# Mutations in a minibinder against a Fusarium oxysporum nuclease-like protein

The target is a PD-(D/E)XK nuclease-like domain-containing protein from Fusarium oxysporum, possibly a single domain of it. The site spans strands rich in aromatic and aliphatic residues, along with neighboring helices and loops.

Target sequence: MFHRFWPGDEHEMVEYSSVITAPVTAVYHMFPHSSTKVDYVVHIQPPPETQDAVETLYESTSEKSVNHTAFPPLRRSPISLAIETKRYGGNHAKANAQLCSWQAAQWTCLASQAGEGLKHLPFLPGIVVNGPSWTFVATTRNGDKTVSYDC

The 77-residue binder meets this surface mainly through two helices.

Starting sequence: MKIKDPDFYLDKNDKKKKLKEVERFRKKLSKVRKKNKKKDEDGDDDDDIEELISMAAKIFKNVFVRNWLKIFLAIPK

Computed backbone of the complex, before any changes:
Amino acid sequence: MFHRFWPGDEHEMVEYSSVITAPVTAVYHMFPHSSTKVDYVVHIQPPPETQDAVETLYESTSEKSVNHTAFPPLRRSPISLAIETKRYGGNHAKANAQLCSWQAAQWTCLASQAGEGLKHLPFLPGIVVNGPSWTFVATTRNGDKTVSYDC
Amino acid sequence: MKIKDPDFYLDKNDKKKKLKEVERFRKKLSKVRKKNKKKDEDGDDDDDIEELISMAAKIFKNVFVRNWLKIFLAIPK
Repeated sequence: MFHRFWPGDEHEMVEYSSVITAPVTAVYHMFPHSSTKVDYVVHIQPPPETQDAVETLYESTSEKSVNHTAFPPLRRSPISLAIETKRYGGNHAKANAQLCSWQAAQWTCLASQAGEGLKHLPFLPGIVVNGPSWTFVATTRNGDKTVSYDC
Repeated sequence: MKIKDPDFYLDKNDKKKKLKEVERFRKKLSKVRKKNKKKDEDGDDDDDIEELISMAAKIFKNVFVRNWLKIFLAIPK
């Protein structure tokens, strides 16, 4: 399911979709005991000046995706934000682990693709939703390791 | 805030810059959250998720889109 936001005369589109059925590919899975799924992602429609580069990247991958998931709506649309919702009676630590596992796979994918360009991405944002409240979570890449930062 | 991986100290200056950006965005999210709480006395859960997505999109728009442009330009052919 896609939902669009058009704040005034803004030129950029931001979309979100459910990815409950979109597994991380085995190449990018870093946590053997953690779920590799998140409930929602926000992804970016590439601006026109980047579309040739996105297509080149897409064609160069074995999974045919610029992301760490081959879910068809996301293959050419970079993921900017991951959202995990805590279910009834759900474990907050489990939801955090799921989000961190998802982002670790994302970091591995980005590191394999971006080379020196990775330095331009200081962190990956995530949100854990628990009823009416939510928590900001961030991960950073430090060498080959992903570091989580709870806020 | 907690730092869970002891190896994160290997690149002190790079770690500092990354954490500073995280803290800057955490503050922006907190500020927007406080404004919306004052405006909305009672909100539905579906409205909260849509509002959250809109808020996050605004905050991350320049950083993530601009940084993706730089990432794409640096991709080896």

All structures and binding outcomes described here are computed predictions rather than measurements. Each variant is made from the best design so far, called the parent, and compared with it. Mutations are always in the binder.

## Variant 1: Glu50 to Ile, Phe72 to Met

These helix 2 mutations leave the score about level, and the parent stays. Position 50 only grazes target Phe5 with either side chain. Met72 keeps the ring's contacts with target Ala53, Val54 and Leu57 but loses Thr50 and Pro78, suggesting that this patch tolerates a slimmer hydrophobic group.

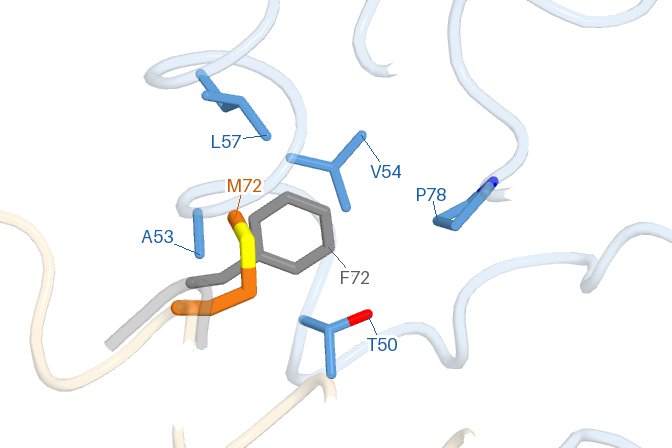
Phe72 (gray, old) to Met (orange, new), with target Thr50, Ala53, Val54, Leu57 and Pro78 in blue. The close-ups each come from a single predicted structure, whose polar contacts are dashed; the text follows the consensus of the predictions, so the two can differ.

## Variant 2: Val22 to Ile, Ile49 to Leu

The pair is expected to help and is carried forward. In helix 1, Ile22 still lies against target Phe123, Ala138 and Tyr149, though no longer Phe136. In helix 2, Leu49 reaches target Tyr40, whereas isoleucine has no stable partner. Either change may improve the hydrophobic fit.

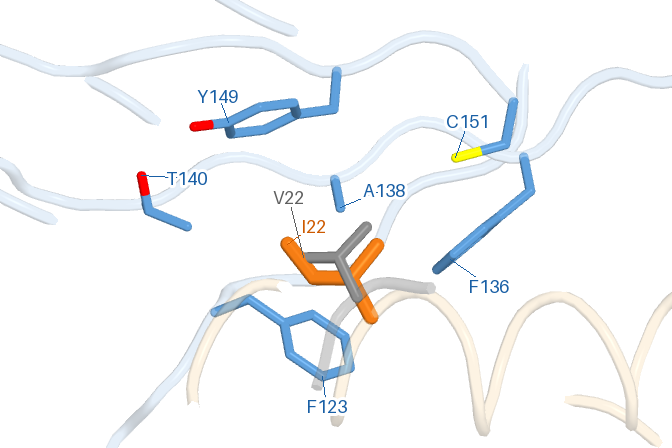
Val22 to Ile, with target Phe123, Phe136, Ala138 and Tyr149.

## Variant 3: Asp7 to Ala, Glu21 to Pro, Ile22 to Ala, Ala56 to Tyr

This variant is far inferior by the score and is discarded. It cannot be placed reliably on the target. Proline may disrupt helix 1, and Ala22 removes bulk beside target Phe123 and Tyr149, but neither effect is isolated.

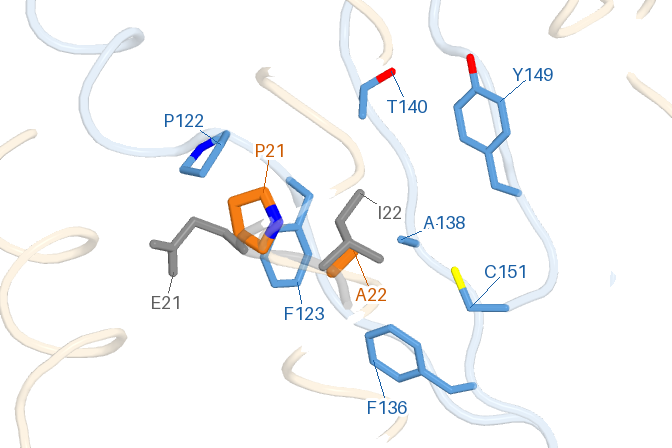
Ile22 to Ala and Glu21 to Pro, with target Pro122, Phe123, Ala138 and Tyr149.

## Variant 4: Glu21 to Val, Ala57 to Leu

These mutations are expected to hurt and are dropped. Val21 keeps target Phe123 but loses Pro122. In helix 2, Leu57 trades target Val42 for Phe5, Trp6 and Val14. The binder shifts, perhaps to accommodate leucine, and its Lys18 loses a hydrogen bond to the target Arg141 backbone.

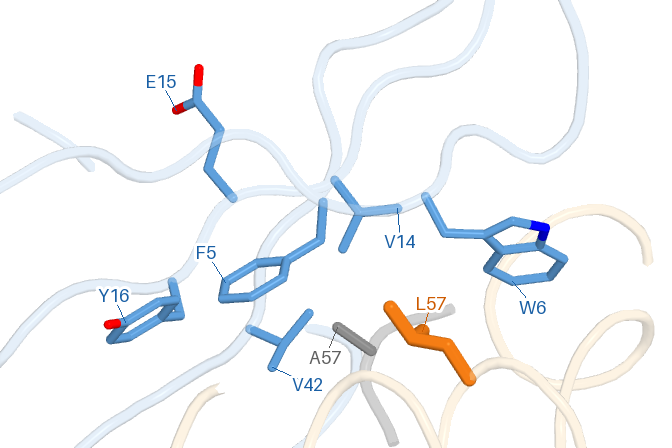
Ala57 to Leu, with target Phe5, Trp6, Val14 and Val42.

## Variant 5: Pro6 to Asn, Leu49 to His, Phe64 to Asn, Ile71 to Arg

The parent remains superior by the score. Its Phe64 contacts target Ile44, Ser80, Leu121, Leu124 and Pro125, while Asn64 merely brushes Leu121. Arg71 loses target Ala114 and Leu121, His49 loses target Tyr40, and position 6 stays unengaged. Polar side chains probably suit these largely nonpolar surfaces poorly.

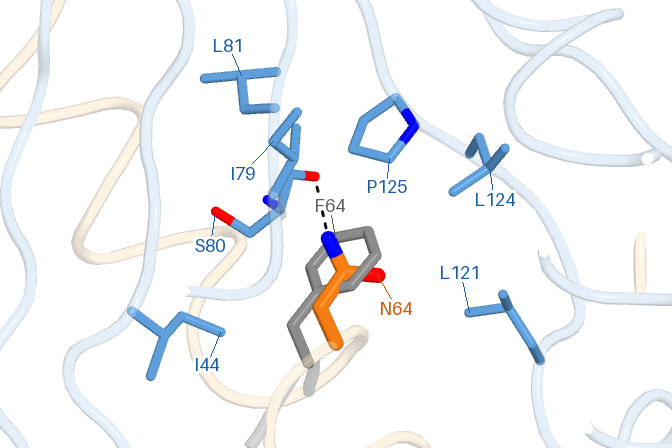
Phe64 to Asn, with target Ile44, Ser80, Leu121, Leu124 and Pro125.

## Variant 6: Asp45 to Phe, Leu49 to Ala

Inferior by the score, this pair is not kept. Phe45 reaches target Tyr40 and Val129 from a previously idle position, while Ala49 loses target Tyr40 and the binder moves. The new ring apparently does not make up for the missing leucine.

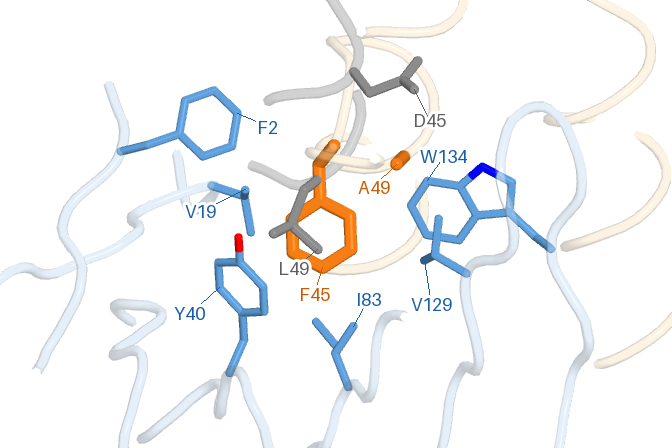
Asp45 to Phe and Leu49 to Ala, with target Tyr40 and Val129 and the old binder overlaid on the new pose.

## Variant 7: Asp7 to Ile, Ala57 to Leu

The combination is expected to hurt, so the parent stands. No dependable complex emerges from which to read contacts. A second setback involving Leu57 hints that the space beside target Val42 favors a small residue.

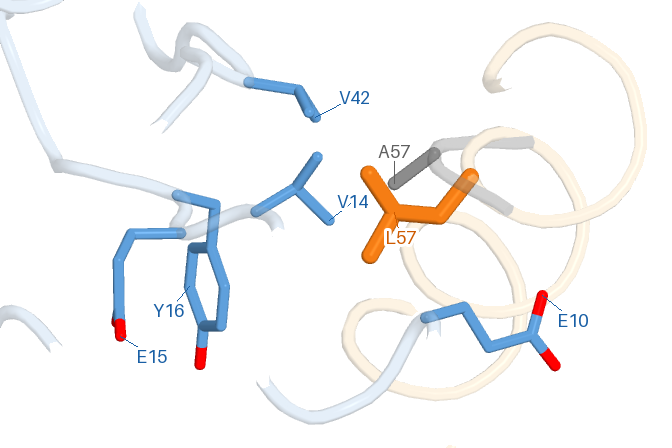
Ala57 to Leu, with target Val14, Tyr16 and Val42.

## Variant 8: Phe60 to Val, Ile71 to Met

This variant is superior by the score and becomes the parent. Flexible, unbranched Met71 adds target Gly117 and Leu118 to the existing Ala114 and Leu121 contacts. Val60 keeps target Leu81 and Pro125, gains Ser80 and gives up Phe123 and Phe136. As the binder resettles, its Phe25 reaches target Pro125 and Phe136, possibly replacing the lost ring.

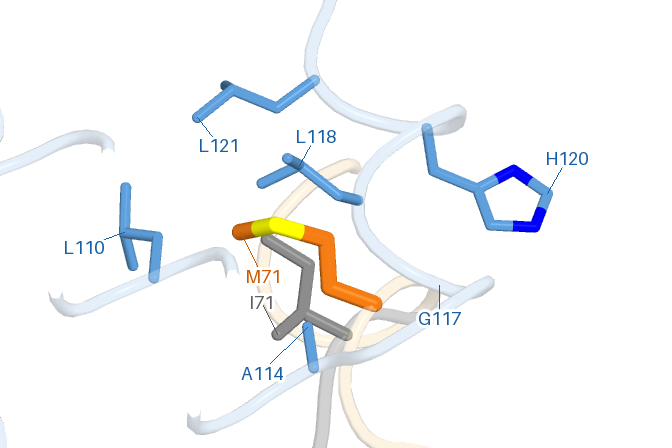
Ile71 to Met, with target Ala114, Gly117, Leu118 and Leu121.

## Variant 9: Ser54 to Met, Asn67 to Leu

The score hardly moves, and neither mutation is retained. Met54 loses serine's contact with target Phe5. Leu67 stays against target Leu121 and Pro122 but leaves His120, so the lost contacts appear dispensable here.

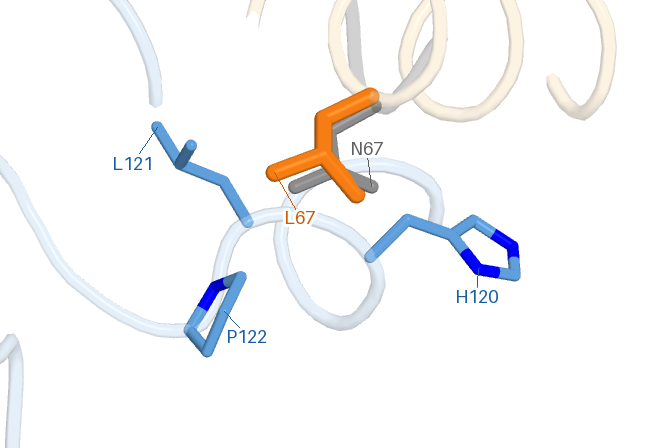
Asn67 to Leu, with target His120, Leu121 and Pro122.

## Variant 10: Lys15 to Asp, Arg33 to Lys, Leu52 to Tyr, Met71 to Leu

Together these are expected to hurt and are set aside. Lys33 lacks arginine's hydrogen bond to the target Trp134 backbone, and Asp15 loses a glancing contact with target Tyr149. Tyr52 adds target Ile127, while Leu71 keeps methionine's partners. Binder Leu29 also leaves target Trp134, so disturbance around that ring may contribute.

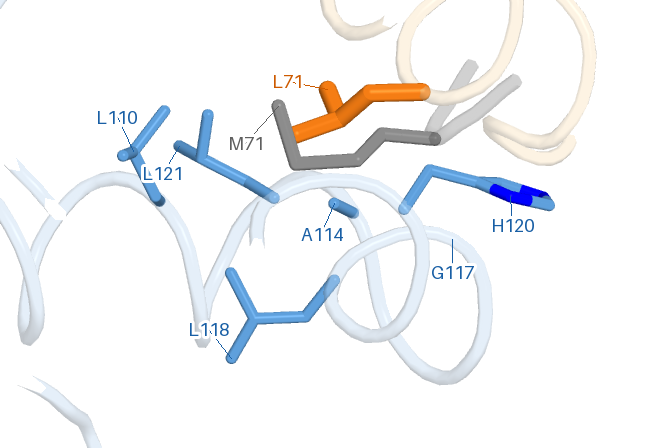
Met71 to Leu, with target Ala114, Gly117, Leu118 and Leu121.

## Variant 11: Arg26 to Tyr, Lys70 to Arg

By the score this pair is superior, and both mutations are adopted. Tyr26 offers an aromatic face to the same target residues, Phe136 and Cys151, and Arg70 adds a hydrogen bond to target His120. The binder shifts, its N-terminal loop gaining contacts with target Thr140, Tyr149 and Cys151 as its Leu49 leaves target Tyr40. The benefit may therefore be partly indirect.

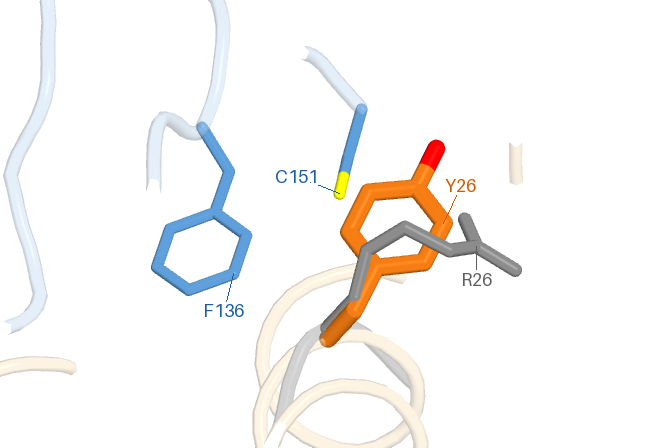
Arg26 to Tyr, with target Phe136 and Cys151.

## Variant 12: Asp48 to Trp, Phe72 to Leu

This variant roughly ties with the parent, which is retained. Trp48 gains a contact with target Trp134, while Leu72 exchanges target Leu57, Gln113 and Ala114 for Ala53. The effects may cancel, or both may be small.

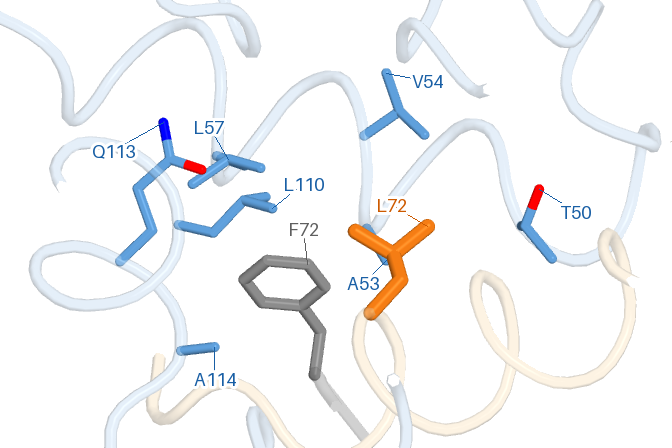
Phe72 to Leu, with target Ala53, Leu57, Gln113 and Ala114.

## Variant 13: Lys18 to Gln, Lys37 to Arg

These helix 1 mutations are expected to hurt and are rejected. Gln18 still touches target Pro122 and Thr140 but loses the hydrogen bond to the Arg141 backbone. Binder Tyr9 also loses its hydrogen bonds to the target. Position 37 has no lasting contact either way, making the shorter, uncharged Gln18 the likelier cause.

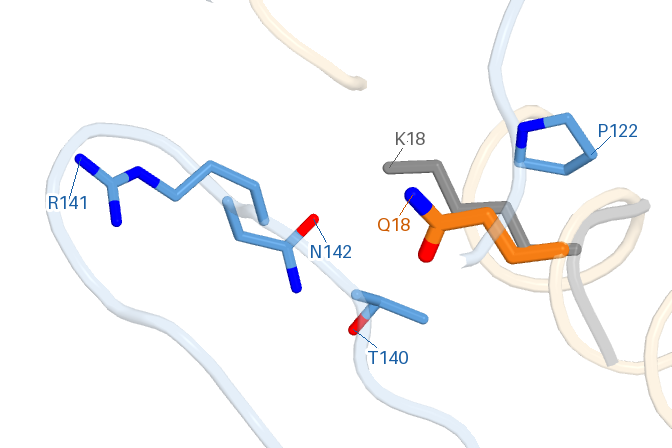
Lys18 to Gln, with target Pro122, Thr140 and Arg141.

## Variant 14: Lys2 to Arg, Phe8 to His, Tyr26 to Glu, Ser54 to Gln

No clear change is expected, and the parent stays. Arg2 forms a backbone hydrogen bond with target Asp150, His8 loses target Lys145 and Val147, and Gln54 reaches target Phe5. Glu26 keeps tyrosine's partners, suggesting that a ring is not essential there.

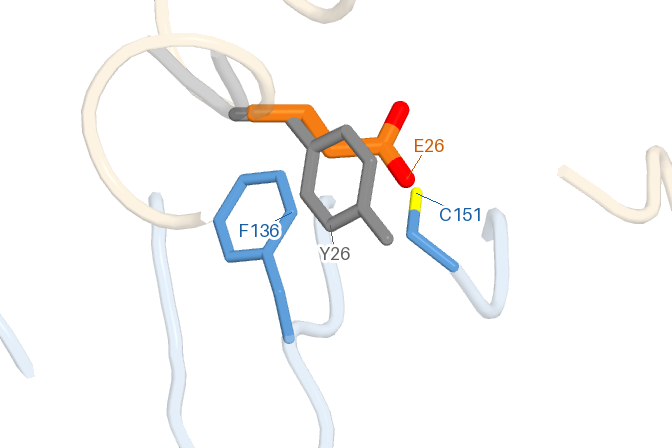
Tyr26 to Glu, with target Phe136 and Cys151.

## Variant 15: Leu19 to Tyr, Leu52 to Ala

The result is inferior by the score and is not carried forward. Tyr19 preserves the contact with target Tyr149, while Ala52 keeps target Trp134 but falls short of Ile127. Reduced hydrophobic packing may be responsible, as may the loss of binder Tyr9's hydrogen bonds to target Thr140 and Tyr149.

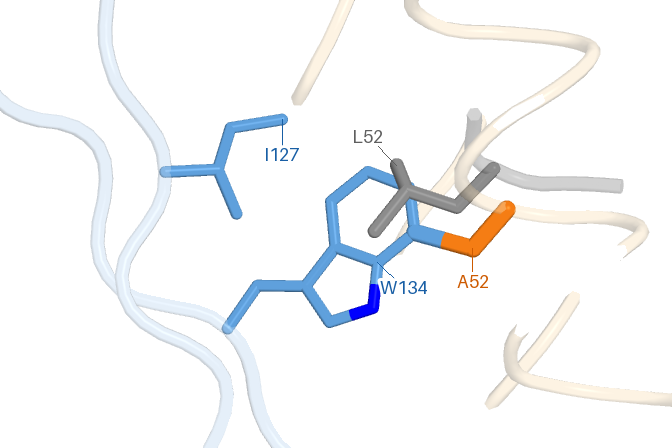
Leu52 to Ala, with target Ile127 and Trp134.

## Variant 16: Arg33 to His, Ser54 to Lys, Phe64 to Leu, Val65 to Leu

This set is expected to help and forms the new parent. Leu64 moves to target Pro122, Phe123 and Pro125, while Leu65 leaves target Pro47 for Ile44, formerly a partner of binder Phe64. His33 rests on target Trp134 without arginine's hydrogen bond, and Lys54 is peripheral. The leucines may share this nonpolar surface better, though their contribution is not isolated.

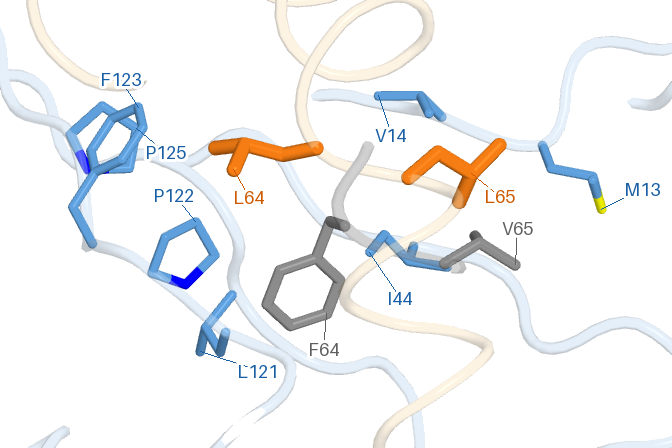
Phe64 to Leu and Val65 to Leu, with target Ile44, Pro122, Phe123 and Pro125.

## Variant 17: Leu10 to Pro, Glu21 to Tyr

The pair is expected to hurt greatly and is discarded. Loop residue Pro10 sits more fully on target Asn142, and Tyr21 keeps target Pro122 and Phe123. Binder Leu64 loses target Pro122, and binder Asn67 its hydrogen bond to target His120. Crowding by tyrosine or stiffening by proline could contribute.

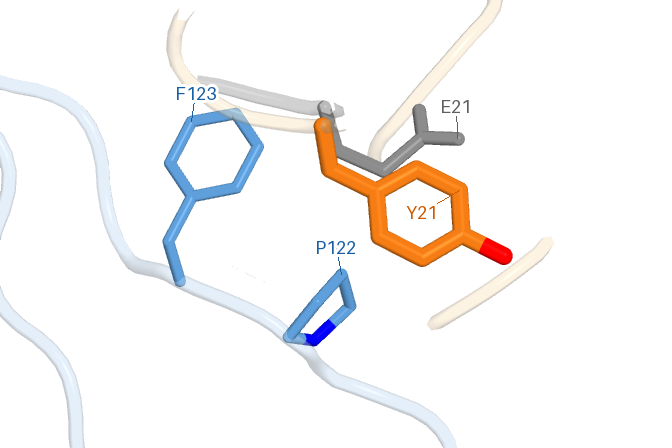
Glu21 to Tyr, with target Pro122 and Phe123.

## Variant 18: Asp46 to Glu, Asp48 to Trp

This variant is far inferior by the score, leaving the parent in place. Position 46 stays off the interface, and Trp48 again reaches target Trp134, while binder Met1, Ile3 and Leu64 lose contacts. These changes do not readily explain so large a drop, since variant 12 tolerates Trp48.

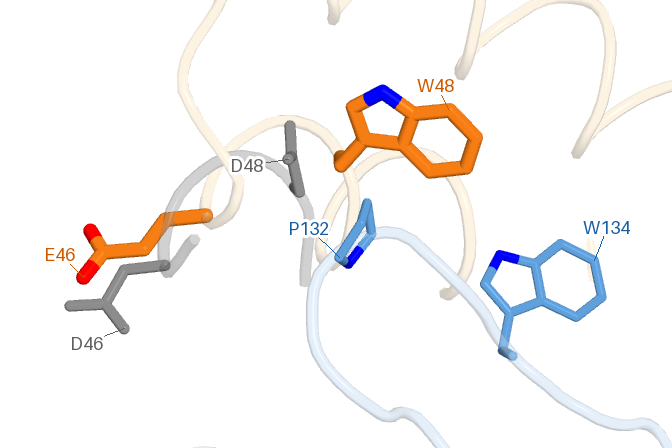
Asp48 to Trp and Asp46 to Glu, with target Pro132 and Trp134.

## The final design and what the target favors

Variant 16 is the best design, far superior to the start by the score and with a confidently predicted interface. It combines the mutations of variants 2, 8, 11 and 16.

Final sequence: MKIKDPDFYLDKNDKKKKLKEIERFYKKLSKVHKKNKKKDEDGDDDDDLEELIKMAAKIVKNVLLRNWLRMFLAIPK

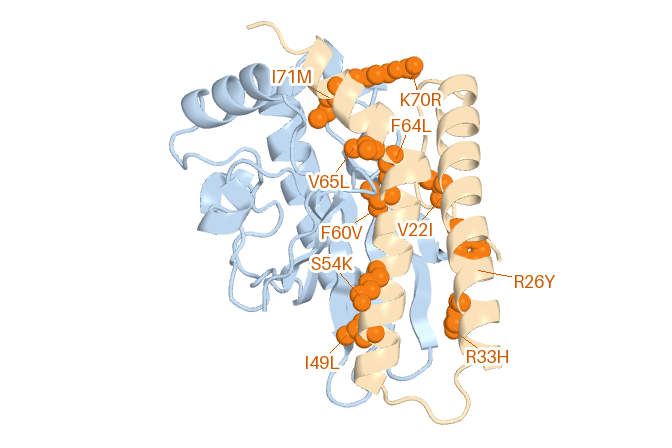
The final complex, with the target pale blue, the binder pale orange and side chains that differ from the start as orange spheres.

The predictions favor two helices with broad hydrophobic faces, although preferences at single positions are inferred from combined mutations. On helix 1, Ile22, Phe25 and Leu29 cover target Phe123, Trp134, Phe136 and Tyr149, while binder Lys18 donates a hydrogen bond to the target Arg141 backbone.

On helix 2, the favored residues are leucine at 49, 52, 64 and 65, alanine at 57, valine at 60 and methionine at 71. Binder Trp68, never varied, contacts a wide patch including target Ile44, Leu110 and Leu121. Binder positions 26 and 54 appear permissive, and 72 accepts several hydrophobic side chains.

The predictions disfavor variants that put polar residues at binder positions 49, 64 and 71, trim 22, 49 or 52 to alanine, enlarge Ala57 to leucine, or replace Lys18 or Glu21. An added aromatic contact is not in itself expected to help, and how well the side chains fit together appears to matter more than their size.